The target was the protein TusB from Gammaproteobacteria.

Target sequence: MTLHLVTASPFSSPALEQCLAQLGDKDGILLLEDGVYALNAPSWQRRLNALNQPVYVLQSDCLARGMGESPALFHSVDMASVVELTLEYNNSLTWT

Starting nanobody (VHH), numbered sequentially along the chain: EVQLVESGGGLVQAGGSLRLSCVASGITLGDGTRAWYRQPPGNERDWVATIIRSRPHYADSVKGRFTVSRDNAKNTLYLQMNSLEPEDTATYYCWDDSNNIWGQGTLVTVSS

Folding the sequences together gives this model.
């Protein structure tokens, strides 16, 4: 069980594509920093919504980028809950 | 076998309230991450609320009206829904992260 931290925008980096290629059945995805920009792309929203794995979004990074308080279809969480999520998974990987 | 069973759905007038329950059987879920989703008729499933340990999180559309909570002694997740609107009409599903399992859903219909 791996929590995948995606910190780079899919508009400028293959990070999210690479993450999806390694995604295990019981893994989760956390979008943070510029990774939250995936939510501005309808094609990425559709791909992420088709996953069986949970997708989390750090709310403060969305707000800092003008994306609203709870931008969507995904679990909008705060940093305290990010810490708790990292404790629920066996390990984490960061994709830049 | 691990199961999640939702209950408490029904027909309610706009402005009314309902409390949904999601009982887990086959395991004790503890303080793990659990969530509510909903699927409006003819539409895709939407995220509603998530509880991570004691920390609740809500979609913008329900913030201030809905409250997610859990009672670990009863192995139950709750969704208190207040000030219901016709747009809240949907089948509501609970979800458990640790087992990646879904309930069968409970229908909520809000009439104007």

All structures and outcomes described here were predicted by computation, and none was measured in an experiment.

## Candidate 1: I52Q

The substitution I52Q replaced a CDR2 isoleucine that lay against Ser81, Glu84 and Leu85 on a target helix. Predicted binding was greatly reduced, and the starting nanobody remained the working design. The candidate could not be placed reliably on the target. A polar amide was probably a poor replacement for a branched hydrocarbon beside the target's Leu85.

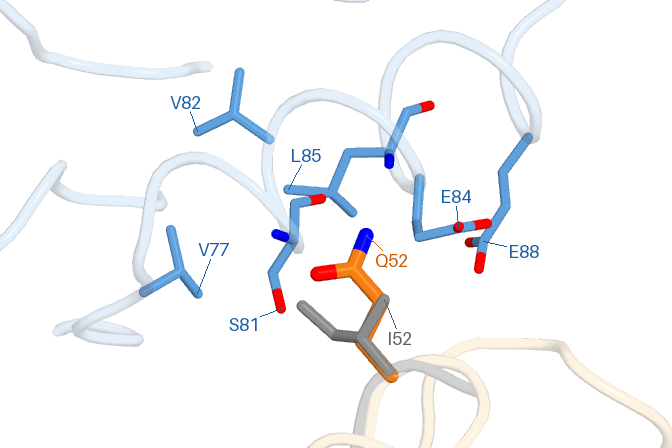
I52Q is overlaid on the earlier pose, with the old side chain gray, the new one orange and target residues, including Ser81, Glu84 and Leu85, blue. These views use one predicted model apiece and draw its polar contacts as dashes; some don't hold up in repeat predictions, and the text doesn't count them.

## Candidate 2: G32S, Y58D, D97E

In the binder, Gly32 of CDR1 grazed the target's Glu88, and Tyr58 of CDR2 had no consistent partner. Asp97 of CDR3 hydrogen-bonded to the target's Tyr56 and Tyr89, close to the like-charged Glu88. Together, G32S, Y58D and D97E scored far below the working design. No dependable binding mode emerged. Extra negative charge may have suited this acidic surface poorly, but the individual effects could not be separated.

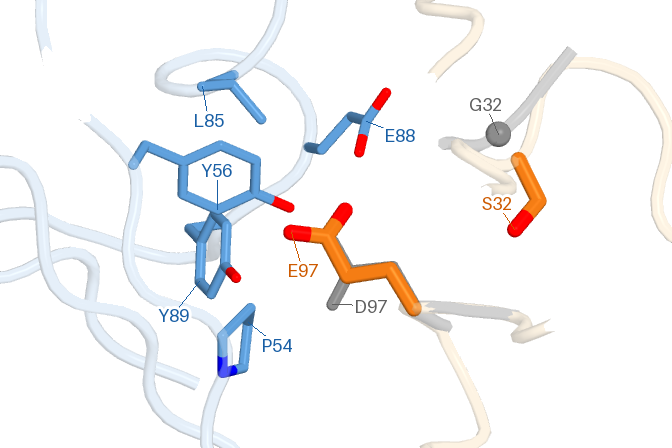
D97E and G32S are overlaid on the earlier pose near target Tyr56, Glu88 and Tyr89.

## Candidate 3: D31E, H57R, Y58F

This candidate combined D31E in CDR1 with H57R and Y58F in CDR2. The binder's Asp31 only brushed target Glu88, and its Tyr58 made no lasting contact. Its His57 rested on target Val77 and Asp78 and hydrogen-bonded to Ser81 and the Ser76 backbone. The combination was predicted to impair binding severely. Its placement was uncertain; one possibility is that arginine was too long for the space histidine had filled.

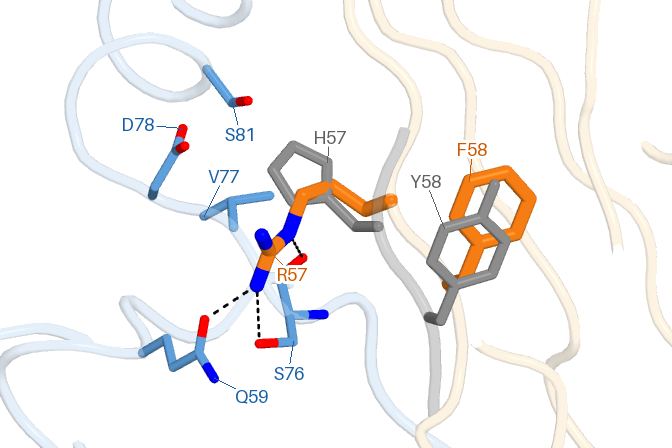
H57R and Y58F are shown with target Ser76, Val77, Asp78 and Ser81.

## Candidate 4: T50N

T50N changed a CDR2 threonine that both packed against and hydrogen-bonded to His75, on a target strand. The candidate came out far behind in the prediction and had no trustworthy pose. The binder's Tyr37, Trp47 and Trp95 also gathered around that histidine, so the site may have had little tolerance for a polar group of different shape.

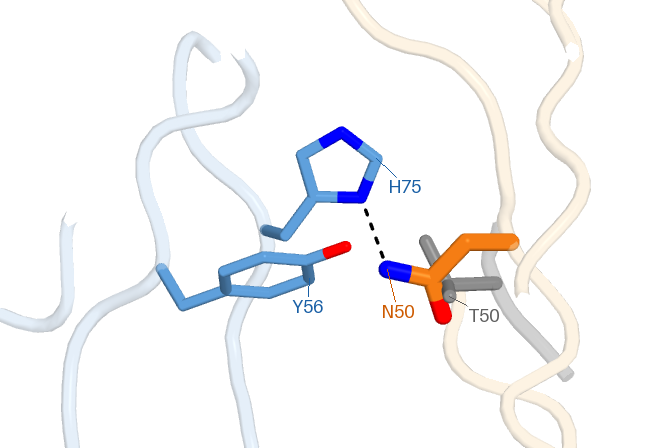
T50N is shown beside target Tyr56 and His75.

## Candidate 5: T33V, Y58K, A59G

Thr33 of CDR1 hydrogen-bonded to target Glu88 through both backbone and side chain, whereas Tyr58 and Ala59 of CDR2 had no regular contacts. T33V, Y58K and A59G together were expected to reduce affinity. The new valine leaned on target Tyr56 and lost the bonds to Glu88, although the binder's Arg53 gained a salt bridge to that glutamate. Removing the threonine hydroxyl was a plausible cost, but the other substitutions may have contributed.

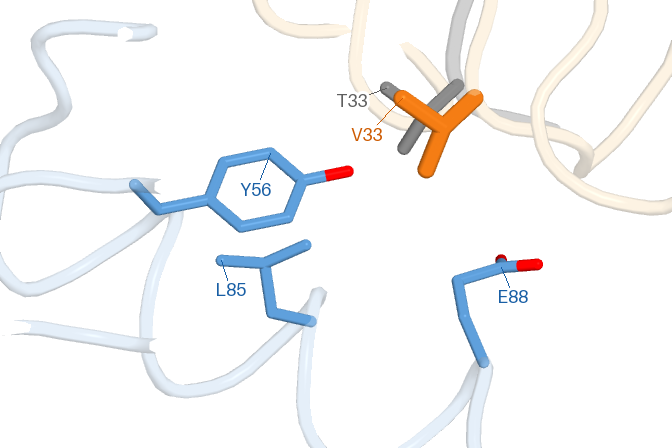
T33V is shown with target Tyr56, Leu85 and Glu88.

## Candidate 6: I52H

I52H put histidine where the CDR2 isoleucine had covered target Ser81, Glu84 and Leu85. It scored far below the working design, and the modelled complex was unreliable. A flat, polar ring probably could not reproduce the aliphatic packing against the helix.

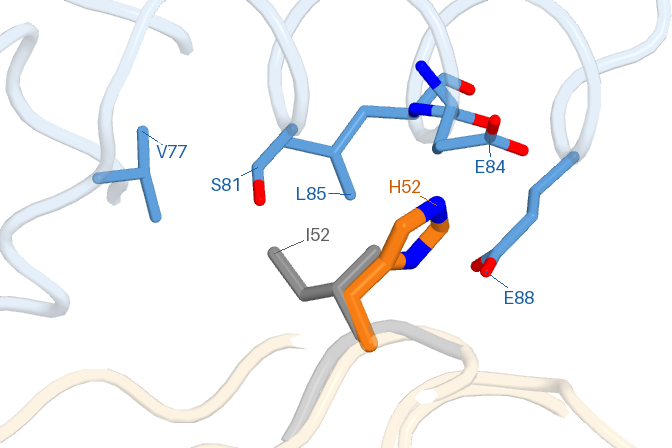
I52H is overlaid on the earlier pose beside target Ser81, Glu84 and Leu85.

## Candidate 7: T33L, R55Y, N100K

T33L removed the CDR1 threonine bonded to target Glu88, and R55Y replaced a CDR2 arginine lying on target Ala80 and Ser81. N100K changed a CDR3 asparagine that skimmed target Asp25 and Asn52. Predicted binding was reduced.

The nanobody adopted a different pose, with its Leu33 on target Leu5 and its Tyr55 just reaching target Glu33. Its Lys100 lay against target Asn90 and Asn91 and hydrogen-bonded to Ser92 and the backbones of Thr86 and Tyr89. These contacts apparently did not compensate for leaving the original arrangement.

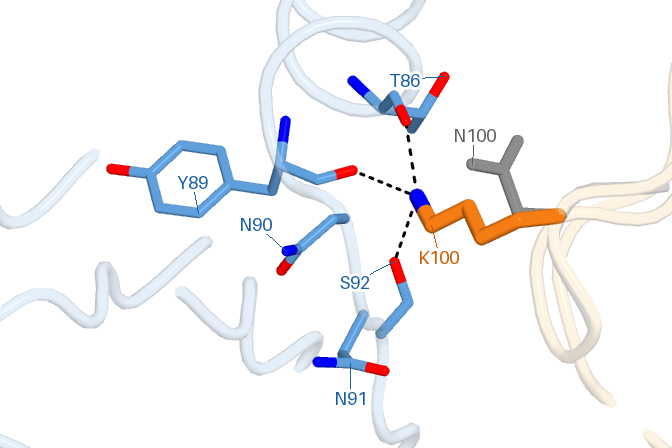
N100K is shown near target Thr86, Tyr89, Asn90, Asn91 and Ser92, with the old binder laid onto the new pose.

## Candidate 8: S98R

S98R introduced arginine at a CDR3 serine with no persistent target contact. The candidate came out ahead in the prediction and became the working design. The arginine made only glancing contact with target Met1, Lys26 and Glu88. Positive charge near that glutamate may have helped, though such light contacts did not fully explain the gain.

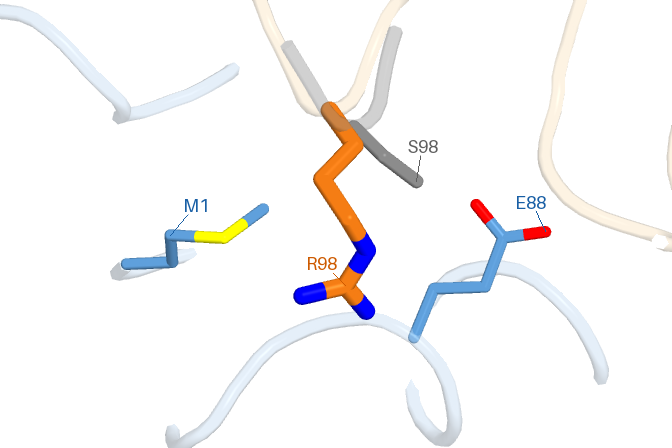
S98R is shown with target Met1 and Glu88.

## Candidate 9: T33K, T50S, N100S

In the new working design, binder Thr33 hydrogen-bonded to target Glu88, binder Thr50 bonded to and packed against target His75, and binder Asn100 bonded to the target's Asn52 backbone. With T33K, T50S and N100S, predicted binding was sharply reduced. No convincing pose was found. Serine kept a hydroxyl but lacked threonine's methyl group, which may have loosened the packing, although its effect was not isolated.

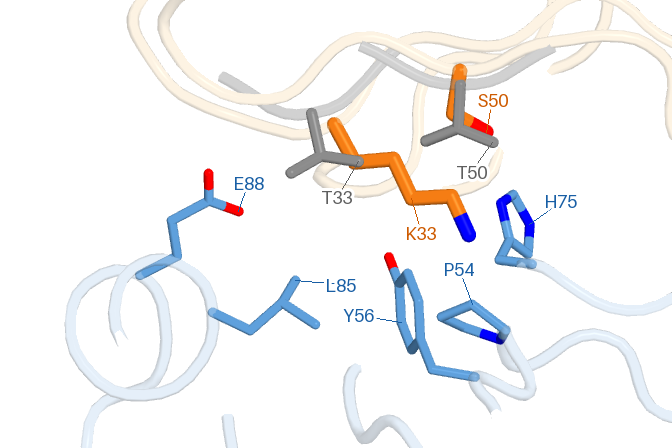
T33K and T50S are overlaid on the earlier pose near target Tyr56, His75 and Glu88.

## Candidate 10: T50K

T50K exchanged the CDR2 threonine bonded to target His75 for lysine. This was expected to reduce affinity greatly, and the nanobody's position on the target was unresolved. A long, charged side chain was probably hard to accommodate among the aromatic residues around the histidine.

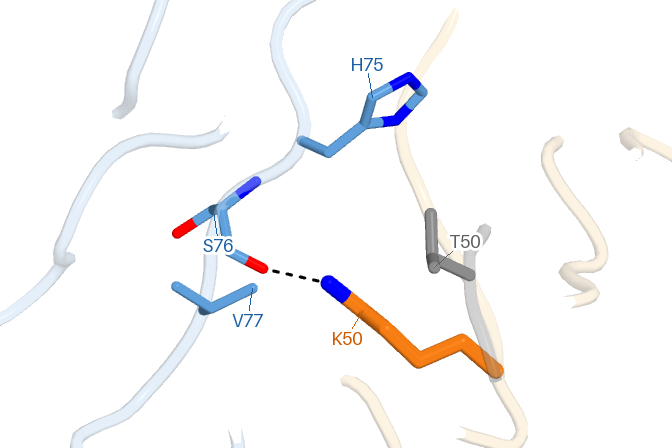
T50K is shown beside target His75, Ser76 and Val77.

## Candidate 11: T50F

T50F placed an aromatic ring at the same binder position, where threonine had engaged target His75. The candidate scored far below the working design. Phenylalanine packed against target His75 and Val77 but offered no hydrogen bond. The binder's Trp95 lost contact with target His75, and its Asp97 lost the bond to target Tyr89. Despite new hydrogen bonds from binder Thr33 and Trp47, the added bulk seemed to disturb a closely fitted site.

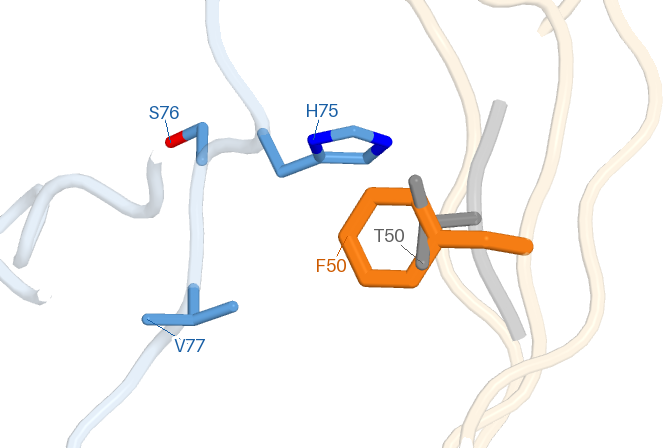
T50F is shown with target His75, Ser76 and Val77.

## Candidate 12: T50L, I52V, N99T

T50L and I52V altered the CDR2 residues touching target His75 and Leu85, respectively, while N99T changed a CDR3 residue without a stable partner. The set was predicted to impair binding substantially.

The binder's Val52 contacted target Ser81, Glu84 and Leu85, and its Thr99 brushed target Lys26. Its Leu50 packed against target Tyr56 and His75 without a hydrogen bond, and its Trp95 again parted from that histidine. The resemblance to T50F pointed to position 50, without excluding the other substitutions.

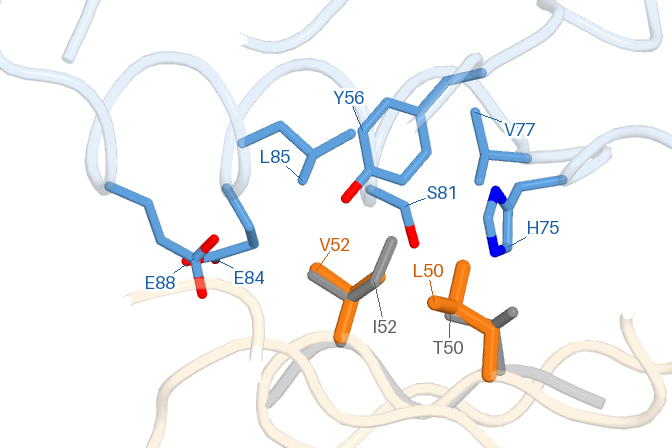
I52V and T50L are shown with target Tyr56, His75, Ser81, Glu84 and Leu85.

## Candidate 13: H57N

H57N replaced the CDR2 histidine that, in the working design, lay against target Val77, Asp78 and Ser81 and hydrogen-bonded to that serine. Predicted binding was improved, and the substitution was carried forward with S98R.

Asparagine kept the contact with target Val77 and the bond to Ser81, and added a hydrogen bond to the Asp78 backbone. Elsewhere, binder Tyr37 engaged target Leu73 and binder Thr33 reached target Tyr56, while binder Asp97 lost its bond to target Tyr89. The compact amide probably matched the target backbone better than the ring had.

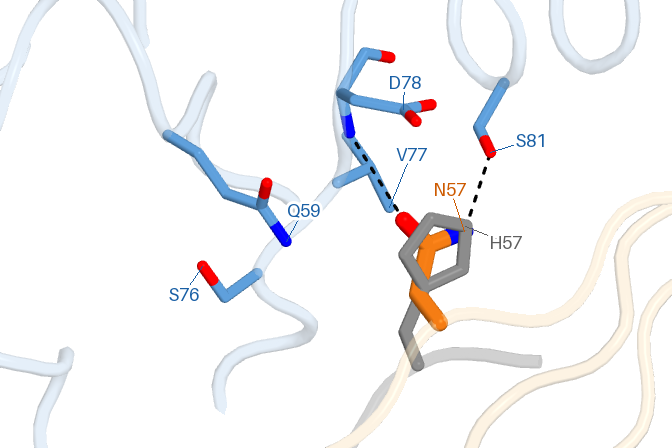
H57N is shown beside target Val77, Asp78 and Ser81.

## Candidate 14: T50N, R53N, N100P

T50N again changed the binder threonine at target His75. R53N removed a CDR2 arginine that formed salt bridges with target Glu84 and Glu88 and touched Leu87, and N100P replaced a CDR3 asparagine bonded to the target's Asn52 backbone. This candidate came out far behind in the prediction.

The binder's Asn50 hydrogen-bonded to target His75 but did not pack against it. Its Asn53 offered hydrogen bonds in place of the salt bridges, and its Pro100 scarcely reached target Asn52. Any of these losses could have mattered, although T50N had already fared poorly alone.

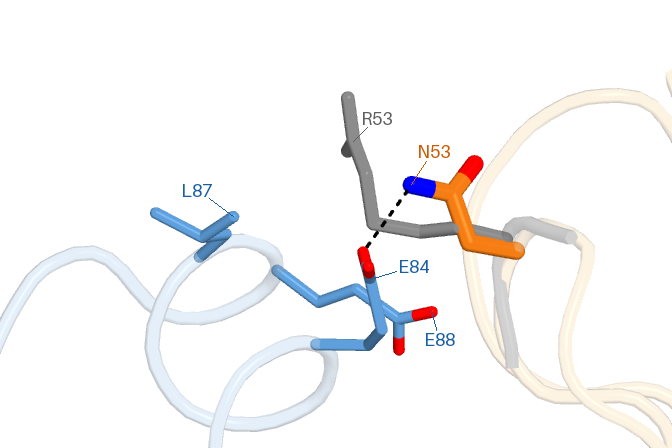
R53N is shown with target Glu84, Leu87 and Glu88.

## Candidate 15: D31S, R55N, D97N

D31S, R55N and D97N each removed a binder charge. Asp31 of CDR1 lightly touched target Glu88, and Asp97 of CDR3 by then only grazed target Tyr56. Arg55 of CDR2 formed a salt bridge with target Asp78 and lay along Ala80, Ser81 and Glu84. The combination was expected to enhance affinity and became the working design.

The binder's Asn97 hydrogen-bonded to target Glu88, its Asn55 still rested on target Ala80 and Ser81, and its Ser31 had no regular contact. Binder Ile52 regained target Ser81, while the recently gained contacts with target Tyr56 and Leu73 disappeared. Removing carboxylates near the acidic helix plausibly eased repulsion, but no substitution could be credited alone.

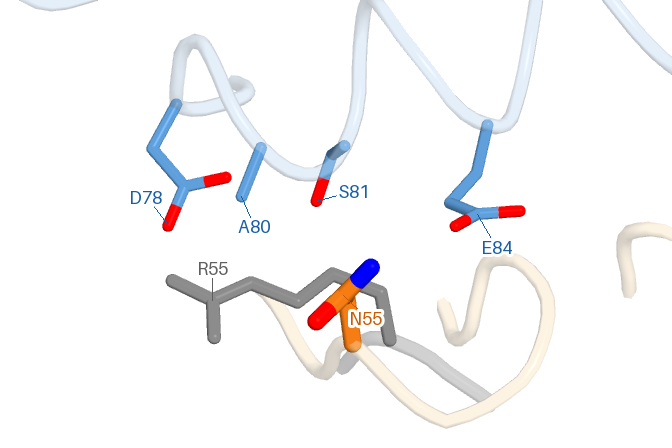
R55N is shown beside target Asp78, Ala80, Ser81 and Glu84.

## Candidate 16: T33W

T33W replaced the CDR1 threonine whose backbone and hydroxyl both bonded to target Glu88. Predicted binding was greatly reduced. Tryptophan packed against and hydrogen-bonded to target Tyr56 instead. The binder's Asn97 also lost its bond to target Glu88, and its Asp60 approached the like-charged target Glu69. The large ring apparently broke up a polar network worth more than the new packing.

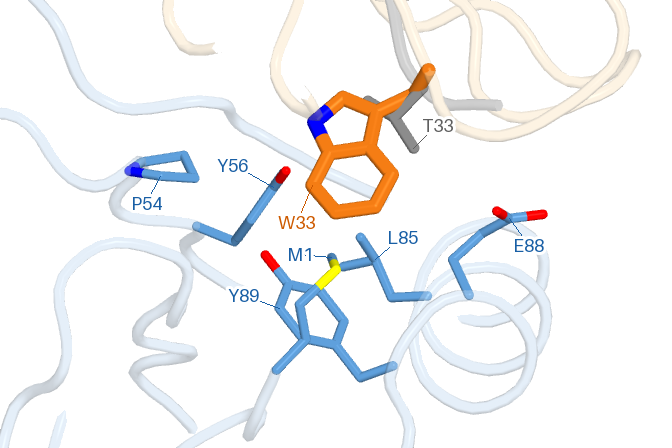
T33W is shown with target Tyr56, Leu85, Glu88 and Tyr89.

## Candidate 17: I52L

I52L moved the branch point of the CDR2 side chain resting on target Ser81, Glu84 and Leu85. The candidate scored below the working design. Leucine touched the same residues, but binder Arg53 traded its salt bridge with target Glu84 for backbone-mediated hydrogen bonds and contact with target Leu87. Binder Asn55 lost target Ser81, and binder Asn97 lost target Glu88. Even an isomer seemed sufficient to shift the neighboring interactions.

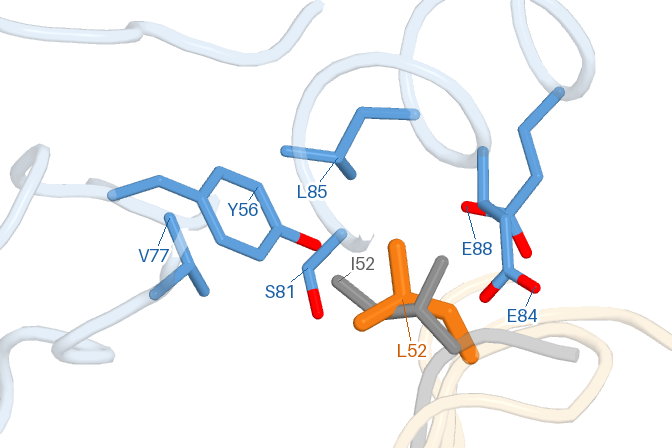
I52L is shown beside target Ser81, Glu84, Leu85 and Glu88.

## Candidate 18: I52F

I52F substituted phenylalanine for the binder isoleucine on target Ser81, Glu84 and Leu85. It was predicted to impair binding severely, and no reliable complex was obtained. The ring was probably too large, suggesting that this position depended on shape as well as hydrophobicity.

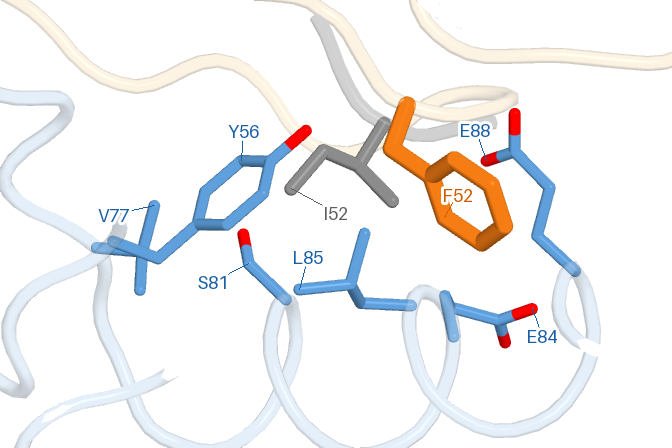
I52F is overlaid on the earlier pose near target Val77, Ser81, Glu84 and Leu85.

## The design and its interface

The best design overall was candidate 15, carrying D31S, R55N, H57N, D97N and S98R. It came out far ahead of the starting nanobody in the prediction, with a confidently modelled interface.

Final sequence: EVQLVESGGGLVQAGGSLRLSCVASGITLGSGTRAWYRQPPGNERDWVATIIRSNPNYADSVKGRFTVSRDNAKNTLYLQMNSLEPEDTATYYCWDNRNNIWGQGTLVTVSS

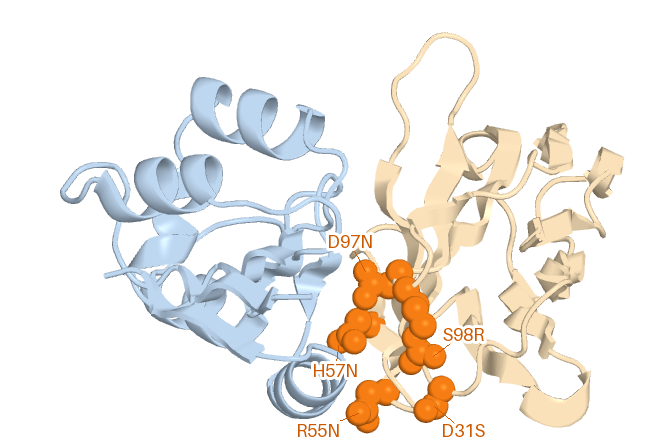
The whole final complex is shown with the target pale blue, the binder pale orange and the side chains that differ from the start as orange spheres.

The predictions favored a binder that enclosed the target's His75 and fitted closely against its helix from Ala80 to Glu88. Around the histidine, the binder's aromatic Tyr37, Trp47 and Trp95 supplied packing, though none was varied. Its Thr50 appeared to suit the site by combining small size, a hydrogen bond and close packing. Asparagine, lysine and phenylalanine there each scored far lower, as did combinations containing serine or leucine.

Along the helix, the predictions favored isoleucine at binder position 52. Leucine was costly, and polar or aromatic replacements were much more so. Threonine was preferred at binder position 33, where it bonded to target Glu88, and binder Arg53 supplied a salt bridge to target Glu84.

The predicted gains lay around that core. Asparagine was favored at binder position 57, bonding to target Ser81 and the Asp78 backbone, as was arginine at binder position 98. Small, neutral polar residues at binder positions 31, 55 and 97 were favored as a set. Overall, the predictions argued for keeping the binder's Thr33, Thr50 and Ile52, avoiding extra bulk at those positions and, more tentatively, limiting negative charge facing the target's Glu88.